Designing a minibinder against a DUF397 domain-containing protein

The target was a DUF397 domain-containing protein from Streptosporangiaceae.

Target sequence: MVNPADLRAANIDNLIWRKSSFTANNGQCVEVADIPGLTAVAIRDSKNTGLPAARVSVSAWSAFLRALATEQLSAHHADPALDGRTLPSKTQPLEKAELYAVDLSDVTWLAAPGSNPEDRVEISYFALGAVALRDPAHADLRYTDREWDAFRRGVLADEFA

Starting minibinder: SKKEKIKEQIKEVIEELREQLKKTKTVKIAFYILYLIKLLEALIDNLDDEEVQEQVVKQAKDLAKKDKKFKKIYKKIKKLVKKLKKINQ

Folding the sequences together gives this model.
């Protein structure tokens, strides 16, 4: 069991970051690294590496991956007022600045069933397939639908175990 | 040209919507704003596309129904699409 204070204090400056093999060539992605000396992982937004990384134990990370892979976090909360509208196929990609402009104070957060609120990954599907990710230390990471899809496909291909 | 003037006016609406996105405290309203921005960007690239024109007007109307401060933006968008339809005749 990782001590929360040790986890928050860990130096993550020189970690070896991994990303999904399904990541687009532009390098926009979820990145994950093992934290040496702890049984823990760090998660970051590769396009905003100055933001605090999320940090959780390996056991919490594994529970999150299993929940994601078994569709236990696939809460699909399309607003009924949208009437099944889809974006045109030529729509410009979501921009990271647009994602980080959204106030998330009223969103619903999803976590692996039975997980510990003091050591877990939480996600929210907050707009147009975009995903917000946080940890107990209040990391605030935001991924486009394409970034998240690439990550999810990597999880299903067992790339983050 | 008339189409280039309309493109610039659409870009101005997009910037106004981006400023409103920064101020919005409700994620549902933020979602409607983002969706409308993406439709307007698609419209700029496809001014003659009647399906995109209709989607833009509908999304702007729905946003204004959710929050009345967007009523003026909706009216502006409706006028722009009306101008596009006349040019495309």
């Amino acid at each position: 069991m990782v001590n929360p204070a040790d986890l928050r204090a860990a130096n993550i400056d020189n970690l070896i970051w991994r990303k999904s093999s399904f990541t687009a060539n532009n390098g926009q992605c979820v990145e994950v690294a093992d934290i040496p000396g702890l049984t823990a992982v760090a998660i970051r937004d590769s396009k905003n590496t100055g933001l605090p990384a999320a940090r959780v134990s390996v056991s919490a990370w594994s529970a999150f991956l299993r929940a994601l892979a078994t569709e236990q976090l696939s809460a699909h909360h399309a607003d009924p007022a949208l009437d099944g509208r889809t974006l045109p196929s030529k729509t410009q990609p979501l921009e990271k600045a647009e994602l980080y402009a959204v106030d998330l104070s009223d969103v619903t957060w999803l976590a692996a069933p039975g997980s510990n609120p003091e050591d877990r990954v939480e996600i929210s599907y907050f707009a147009l397939g975009a995903v917000a990710l946080r940890d107990p230390a209040h990391a605030d990471l935001r991924y486009t639908d394409r970034e998240w899809d690439a990550f999810r496909r990597g999880v299903l291909a067992d790339e983050f175990a | 040209s008339k189409k280039e003037k309309i493109k610039e006016q659409i870009k101005e609406v997009i910037e106004e919507l981006r400023e409103q996105l920064k101020k919005t405290k409700t994620v549902k309203i933020a979602f409607y704003i983002l969706y409308l921005i993406k439709l307007l960007e698609a419209l700029i690239d496809n001014l003659d596309d009647e399906e995109v024109q209709e989607q833009v007007v509908k999304q702007a109307k729905d946003l204004a129904k959710k929050d009345k401060k967007f009523k003026k933006i909706y009216k502006k968008i409706k006028k722009l699409v009306k101008k596009l339809k006349k040019i495309n005749q």

All structures and outcomes here came from computer prediction, and none was measured in an experiment.

The first step, T26→H + V27→N + Q55→F, was predicted to impair binding severely, and the starting design stayed. Binder V27, at the start of helix 2, had rested against target D106 and V107 and made a backbone hydrogen bond to D106, while T26 and Q55 only grazed the target. The variant could not be placed reliably. Polar asparagine may have suited the valine's site poorly, though the other swaps could share the blame.

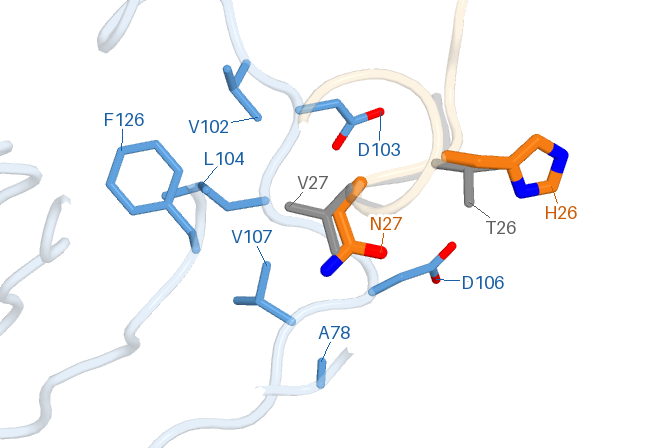
V27→N and T26→H near target D106 and V107, with old side chains gray, new ones orange and target residues blue. Dashes in these pictures mark polar contacts in a single prediction; the text follows the consensus of the predictions, so the two can differ.

L21→V + F31→Q + Q55→L ranked far higher and became the best design so far. On binder helix 1, V21 kept the contact with target A101 and added V102. On helix 2, Q31 gave up the phenylalanine's contact with target L82, stayed against A127 and L128, and hydrogen-bonded to the L128 backbone, which a phenyl ring cannot do. On helix 3, L55 settled against target P88. Any of these could have helped.

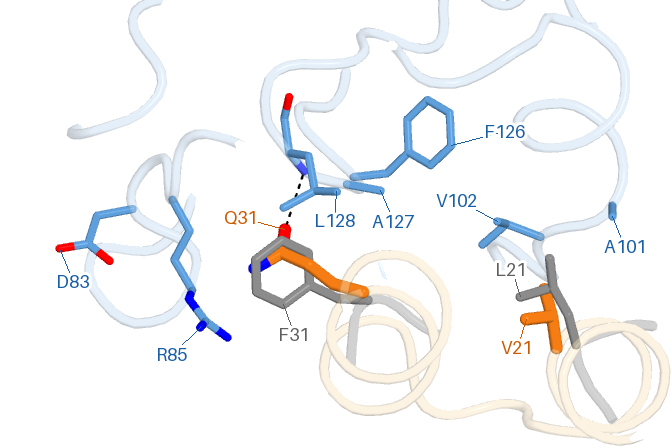
F31→Q and L21→V with target A101, V102, A127 and L128.

The calculation strongly disfavored K25→I + D49→N, which was dropped. Both binder loop residues had formed salt bridges, K25 with target D103 and D49 with target K90. Their replacements were uncharged, and no dependable complex emerged. Losing these charge pairs was a plausible cause.

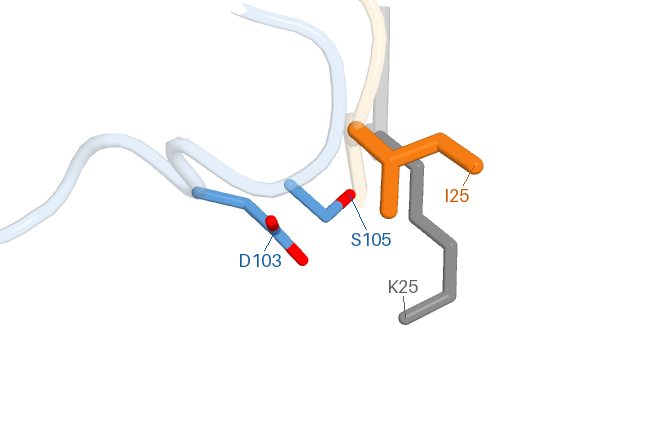
K25→I, overlaid on the earlier design's pose, beside target D103 and S105.

K28→I + K38→Y was expected to reduce affinity sharply and was not kept. Binder K28 had no stable contact, but K38, on helix 2, had lain along target L87, Q92 and L94, hydrogen-bonded to the P93 backbone and paired with E98. The variant's placement was uncertain. Lysine offers a flexible hydrocarbon stem with a positive tip, a combination that tyrosine probably could not replace.

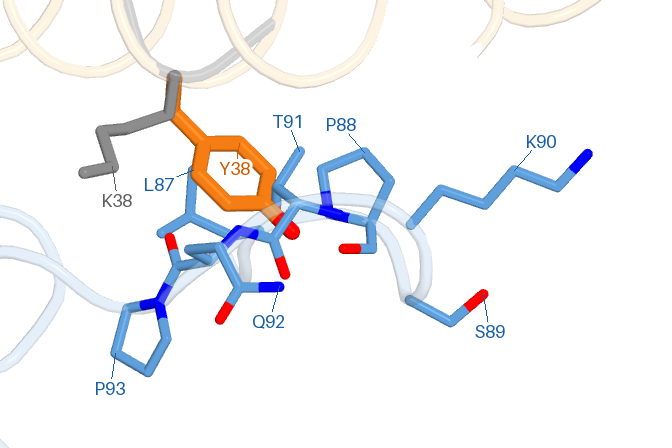
K38→Y, overlaid on the earlier design's pose, near target L87, Q92 and P93.

R18→L + Q31→E ranked lower, leaving the best design so far unchanged. On binder helix 1, R18 had formed a salt bridge with target E98, which L18 hardly reached. E31 retained target A127 but lost L128, including the backbone hydrogen bond. Unlike glutamine, charged glutamate cannot donate such a bond, so either swap might explain the decline.

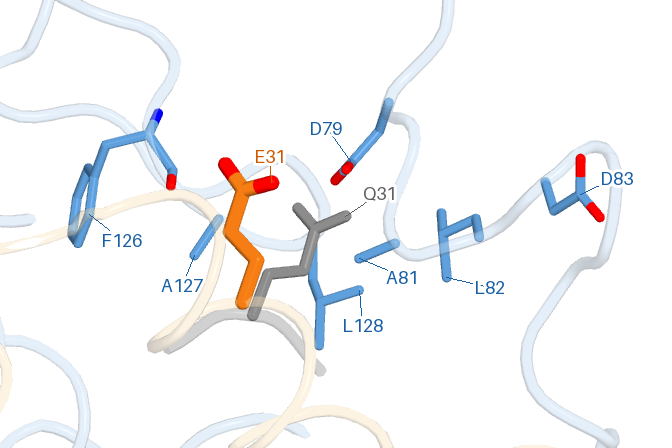
Q31→E with target L82, A127 and L128.

L34→F + Y35→F + K38→E was predicted to weaken binding greatly and was discarded. These helix 2 residues had formed the middle of the binder's contact face: L34 against target L94 and E98, Y35 against R85, L87 and L128 with a hydrogen bond to the T86 backbone, and K38 paired with E98. No trustworthy pose was found. Putting a negative charge beside E98 was a likely problem, although the added bulk at 34 and lost hydroxyl at 35 may also have mattered.

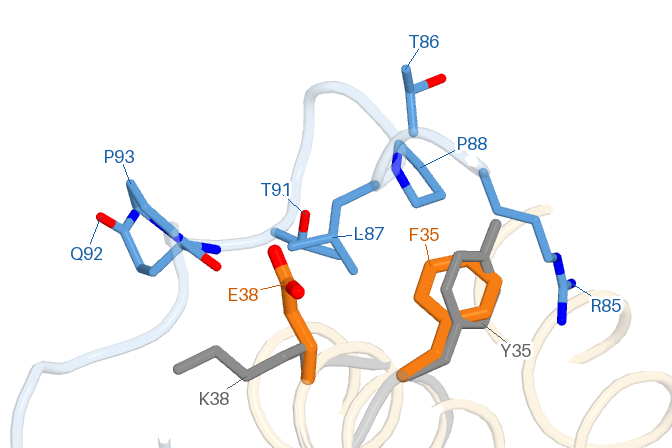
K38→E and Y35→F, overlaid on the earlier design's pose, near target R85, T86, L87 and P93.

R18→F + I37→R was expected to enhance affinity and became the best design so far. Binder F18 lost the salt bridge to target E98 but lay across A97, E98 and A101 on a target helix. R37, on binder helix 2, leaned on E98 and formed its own salt bridge, where isoleucine had scarcely touched. Binder Y35 also gained target L82. The swaps seemed complementary, with a ring covering the helix surface while the charge pairing moved elsewhere, but neither was tested alone.

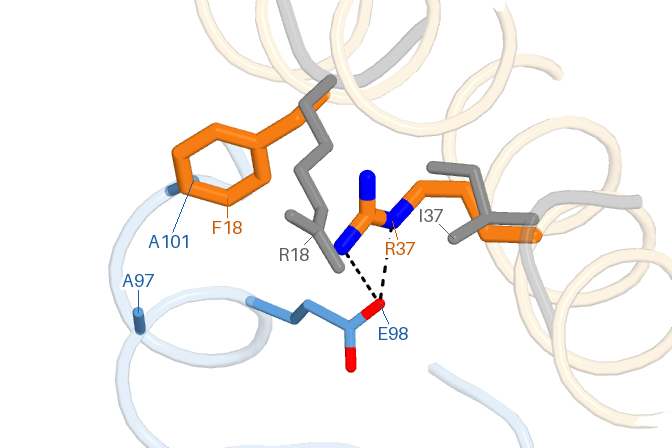
R18→F and I37→R with target A97, E98 and A101.

Q20→E + T26→S left the ranking essentially unchanged and was not adopted. Binder position 20, on helix 1, made no lasting contact with either side chain, and loop position 26 only brushed target D106 before and after. These peripheral positions apparently tolerated modest changes.

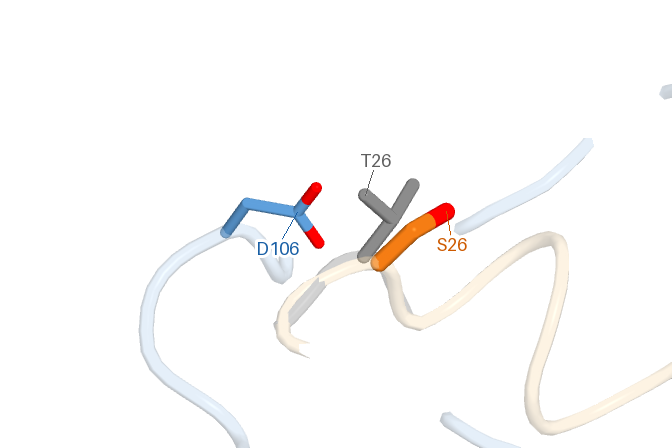
T26→S beside target D106.

K28→E + L34→N ranked far lower and was set aside. Binder K28 had by now been resting on target P80, and L34 on L94 and E98. The variant had no well-defined pose. Asparagine would shorten and polarize a hydrophobic contact, while glutamate would bring negative charge near an acidic target loop, so both were suspects.

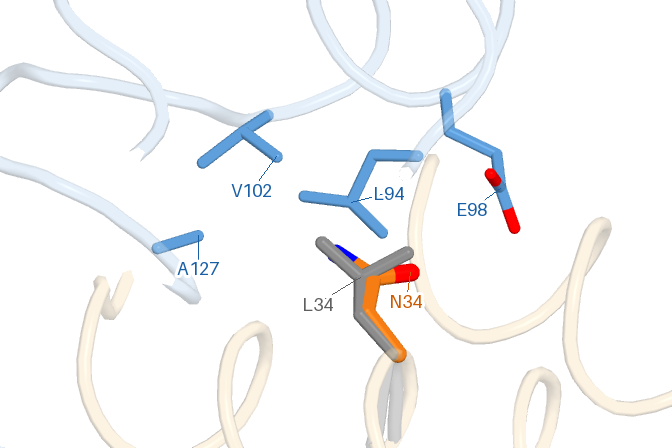
L34→N, overlaid on the earlier design's pose, near target L94, E98 and V102.

With T24→V + T26→S + V52→L, predicted binding stayed about level, and the best design so far was retained. Binder loop positions 24 and 26 still only skimmed target D103 and D106, and position 52 lost its faint touch on K90. Binder Y35 traded target L82 for P88, and V21 lost A101 and V102. Evidently some contacts could shift at little net cost.

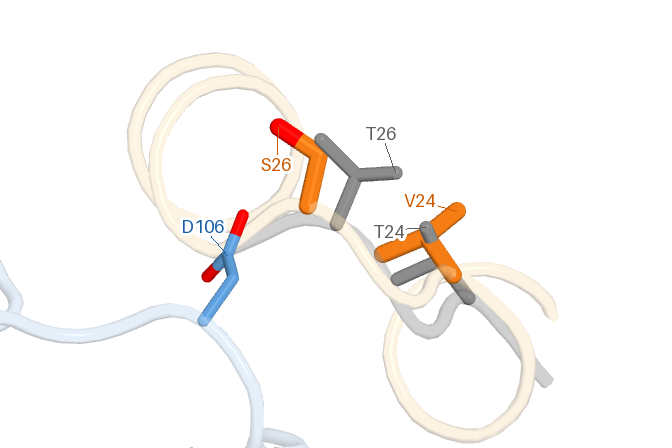
T24→V and T26→S near target D106.

F18→R + Q20→E + Q31→H was heavily disfavored and went no further. Binder R18 recovered its salt bridge with target E98 but gave up the ring's coverage of the helix. Q31 had been hydrogen-bonding to the target F126 backbone; H31 bonded to L128 instead and touched L82 and A127. Binder V21 and L34 lost contacts, despite gains elsewhere. Since Q20→E had been part of a neutral step, positions 18 and 31 were the likelier causes.

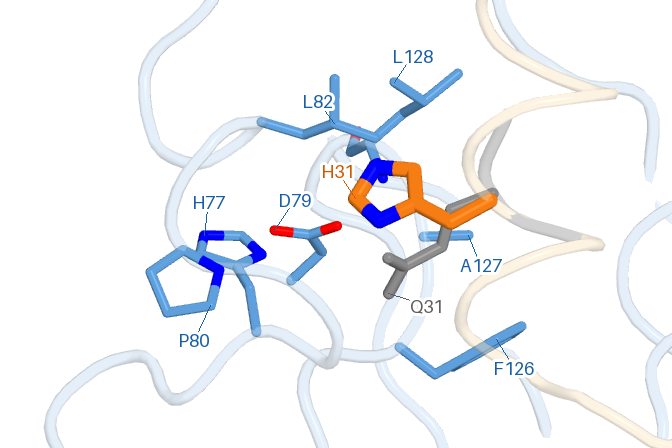
Q31→H with target L82, F126, A127 and L128.

L34→I + Y35→H was predicted to impair binding markedly and was rejected. Binder I34 kept target E98 but exchanged L94 for L128. H35 kept L87 and L128, lost L82, and gained A81 with a hydrogen bond to its backbone. Binder K38 also lost its salt bridge to E98. Branched isoleucine and the smaller, more polar histidine may have shifted helix 2 in ways that a new hydrogen bond could not offset.

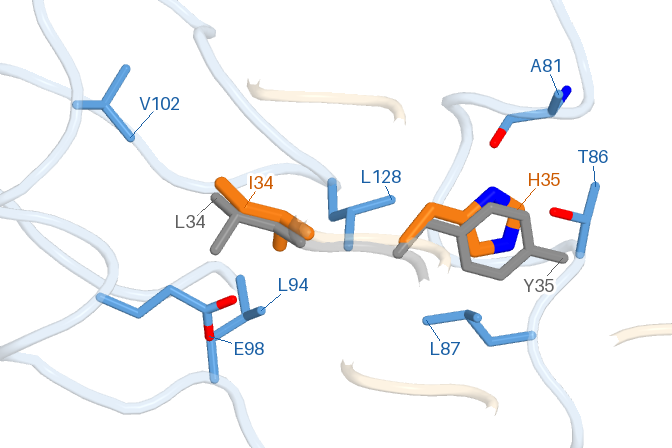
Y35→H and L34→I with target A81, L87, L94, E98 and L128.

A large drop in expected affinity followed Y32→W + R37→Q, so neither swap was kept. On binder helix 2, W32 lay against target L82 and R85, whereas tyrosine had touched A81. Q37 reduced the salt bridge with E98 to a neutral hydrogen bond. Binder V21 and A30 both lost target V102, suggesting that the bulkier ring or the missing charge had disturbed the fit.

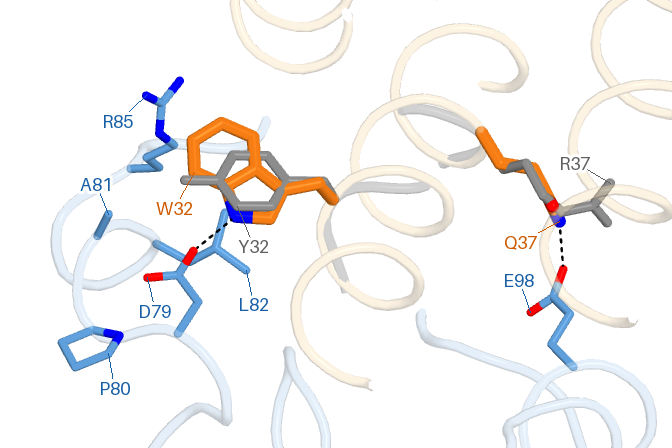
Y32→W and R37→Q with target A81, L82, R85 and E98.

T24→V + R37→L + E41→V ranked much lower and was abandoned. It removed the salt bridge from binder R37 to target E98, but also the potentially repulsive charge of binder E41 near E95 and E98. The prediction gave no reliable arrangement. Two new hydrophobic side chains may have suited this acidic patch poorly, but earlier designs had docked with isoleucine at 37, so the lost bridge was an incomplete explanation.

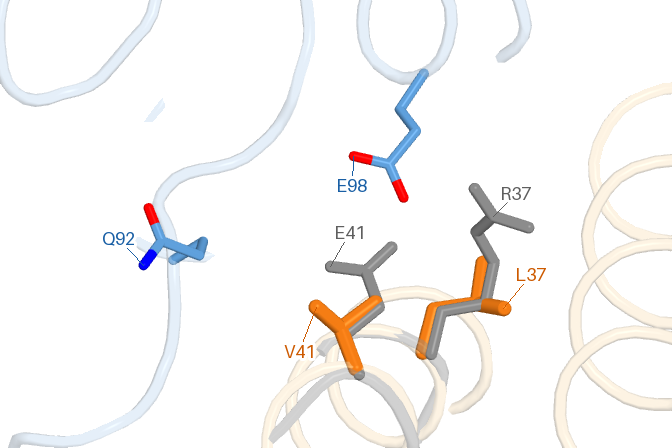
E41→V and R37→L, overlaid on the earlier design's pose, near target Q92 and E98.

V27→P + D62→G was strongly disfavored, and the best design so far stood. Binder P27 still touched target D106 and V107 but lost F126 and the backbone hydrogen bond to D106; proline has no amide hydrogen to donate. G62 lost the salt bridge to target R85, and glycine might also have loosened binder helix 3.

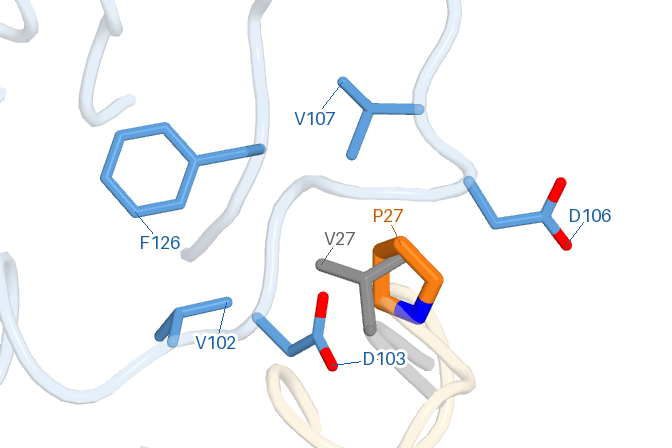
V27→P with target D106, V107 and F126.

R37→H + D49→Y was expected to lower affinity substantially and was not carried forward. Binder R37 had paired with target E98, and D49 with K90. The variant's position on the target was unresolved. Histidine is short and mostly neutral, and tyrosine is uncharged, so both salt bridges were probably forfeited.

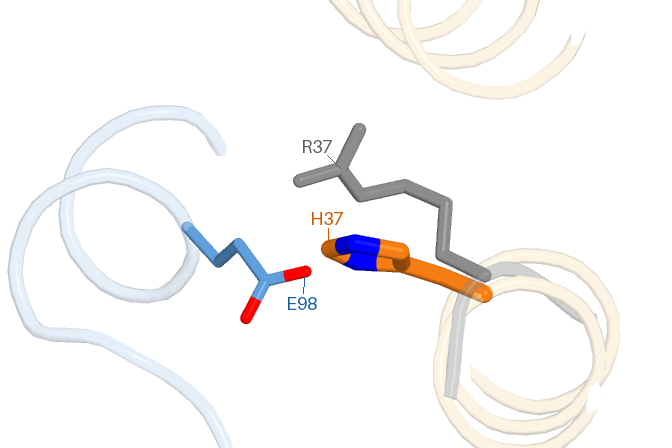
R37→H, overlaid on the earlier design's pose, beside target E98.

V27→I + Q31→E + R37→L ranked far lower and was also left behind. It altered binder helix 2 at the V27 contact with target D106, V107 and F126, the Q31 hydrogen bond to F126, and the R37 bridge to E98. No convincing pose resulted. Q31→E and R37→L had each appeared in a disfavored step, so little could be concluded about isoleucine.

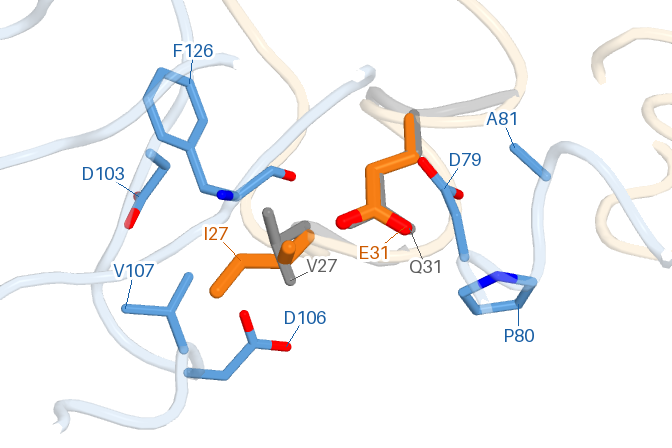
V27→I and Q31→E, overlaid on the earlier design's pose, near target D79, D106, V107 and F126.

V27→L + L34→M + K58→R was predicted to impair binding greatly and was not retained. Binder L27 held only target V107, losing F126 and D106 with its hydrogen bond. M34 kept E98 but traded L94 for A127, and binder K38 lost its salt bridge. R58 no longer sat near the like charge of target R85, with no evident rescue. Side-chain shape at 27 and 34 seemed to matter beyond hydrophobicity.

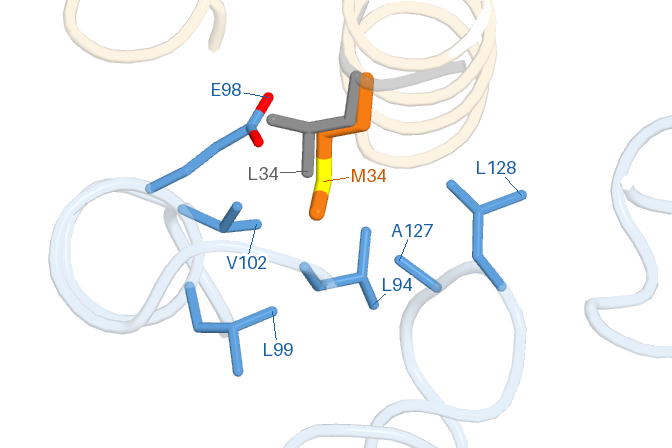
L34→M with target L94, E98 and A127.

The overall best design carried R18→F + L21→V + F31→Q + I37→R + Q55→L. It ranked far higher than the start, and its interface was predicted with confidence.

Final sequence: SKKEKIKEQIKEVIEELFEQVKKTKTVKIAQYILYLRKLLEALIDNLDDEEVQELVVKQAKDLAKKDKKFKKIYKKIKKLVKKLKKINQ

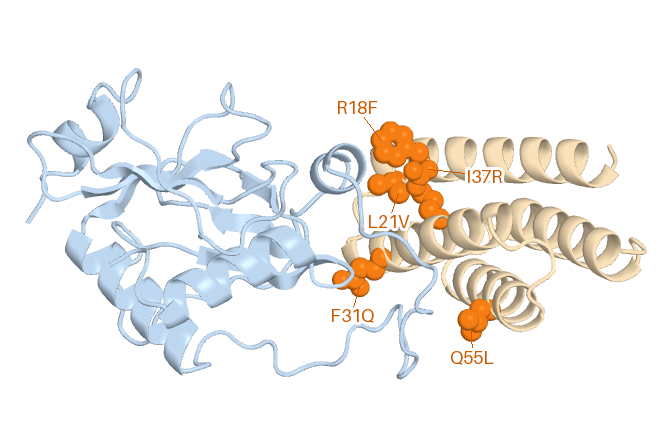
The whole final complex, with the target pale blue, the binder pale orange and side chains that differ from the start as orange spheres.

The predictions favored a binder whose helix 2 carried most of the interface. That meant a compact valine at 27, with a backbone free to bond to target D106; glutamine at 31 to hydrogen-bond to the backbone around F126 to L128; leucine at 34 against L94; and tyrosine at 35 against L82, L87 and L128. Positive side chains at binder 37 and 38 paired with target E98. On the flanks, the favored design placed binder F18 and V21 over target A97, A101 and V102, set L55 on P88, and matched acidic D49 and D62 to target K90 and R85.

The calculation disfavored variants that removed these charge pairs, put glutamate at binder 31 or 38, or reshaped 27, 34 or 35, even with similar side chains. Modest changes at 20, 24, 26 and 52 made little difference. Because swaps always came in groups, these predicted preferences were firmer for the combinations than for any single residue.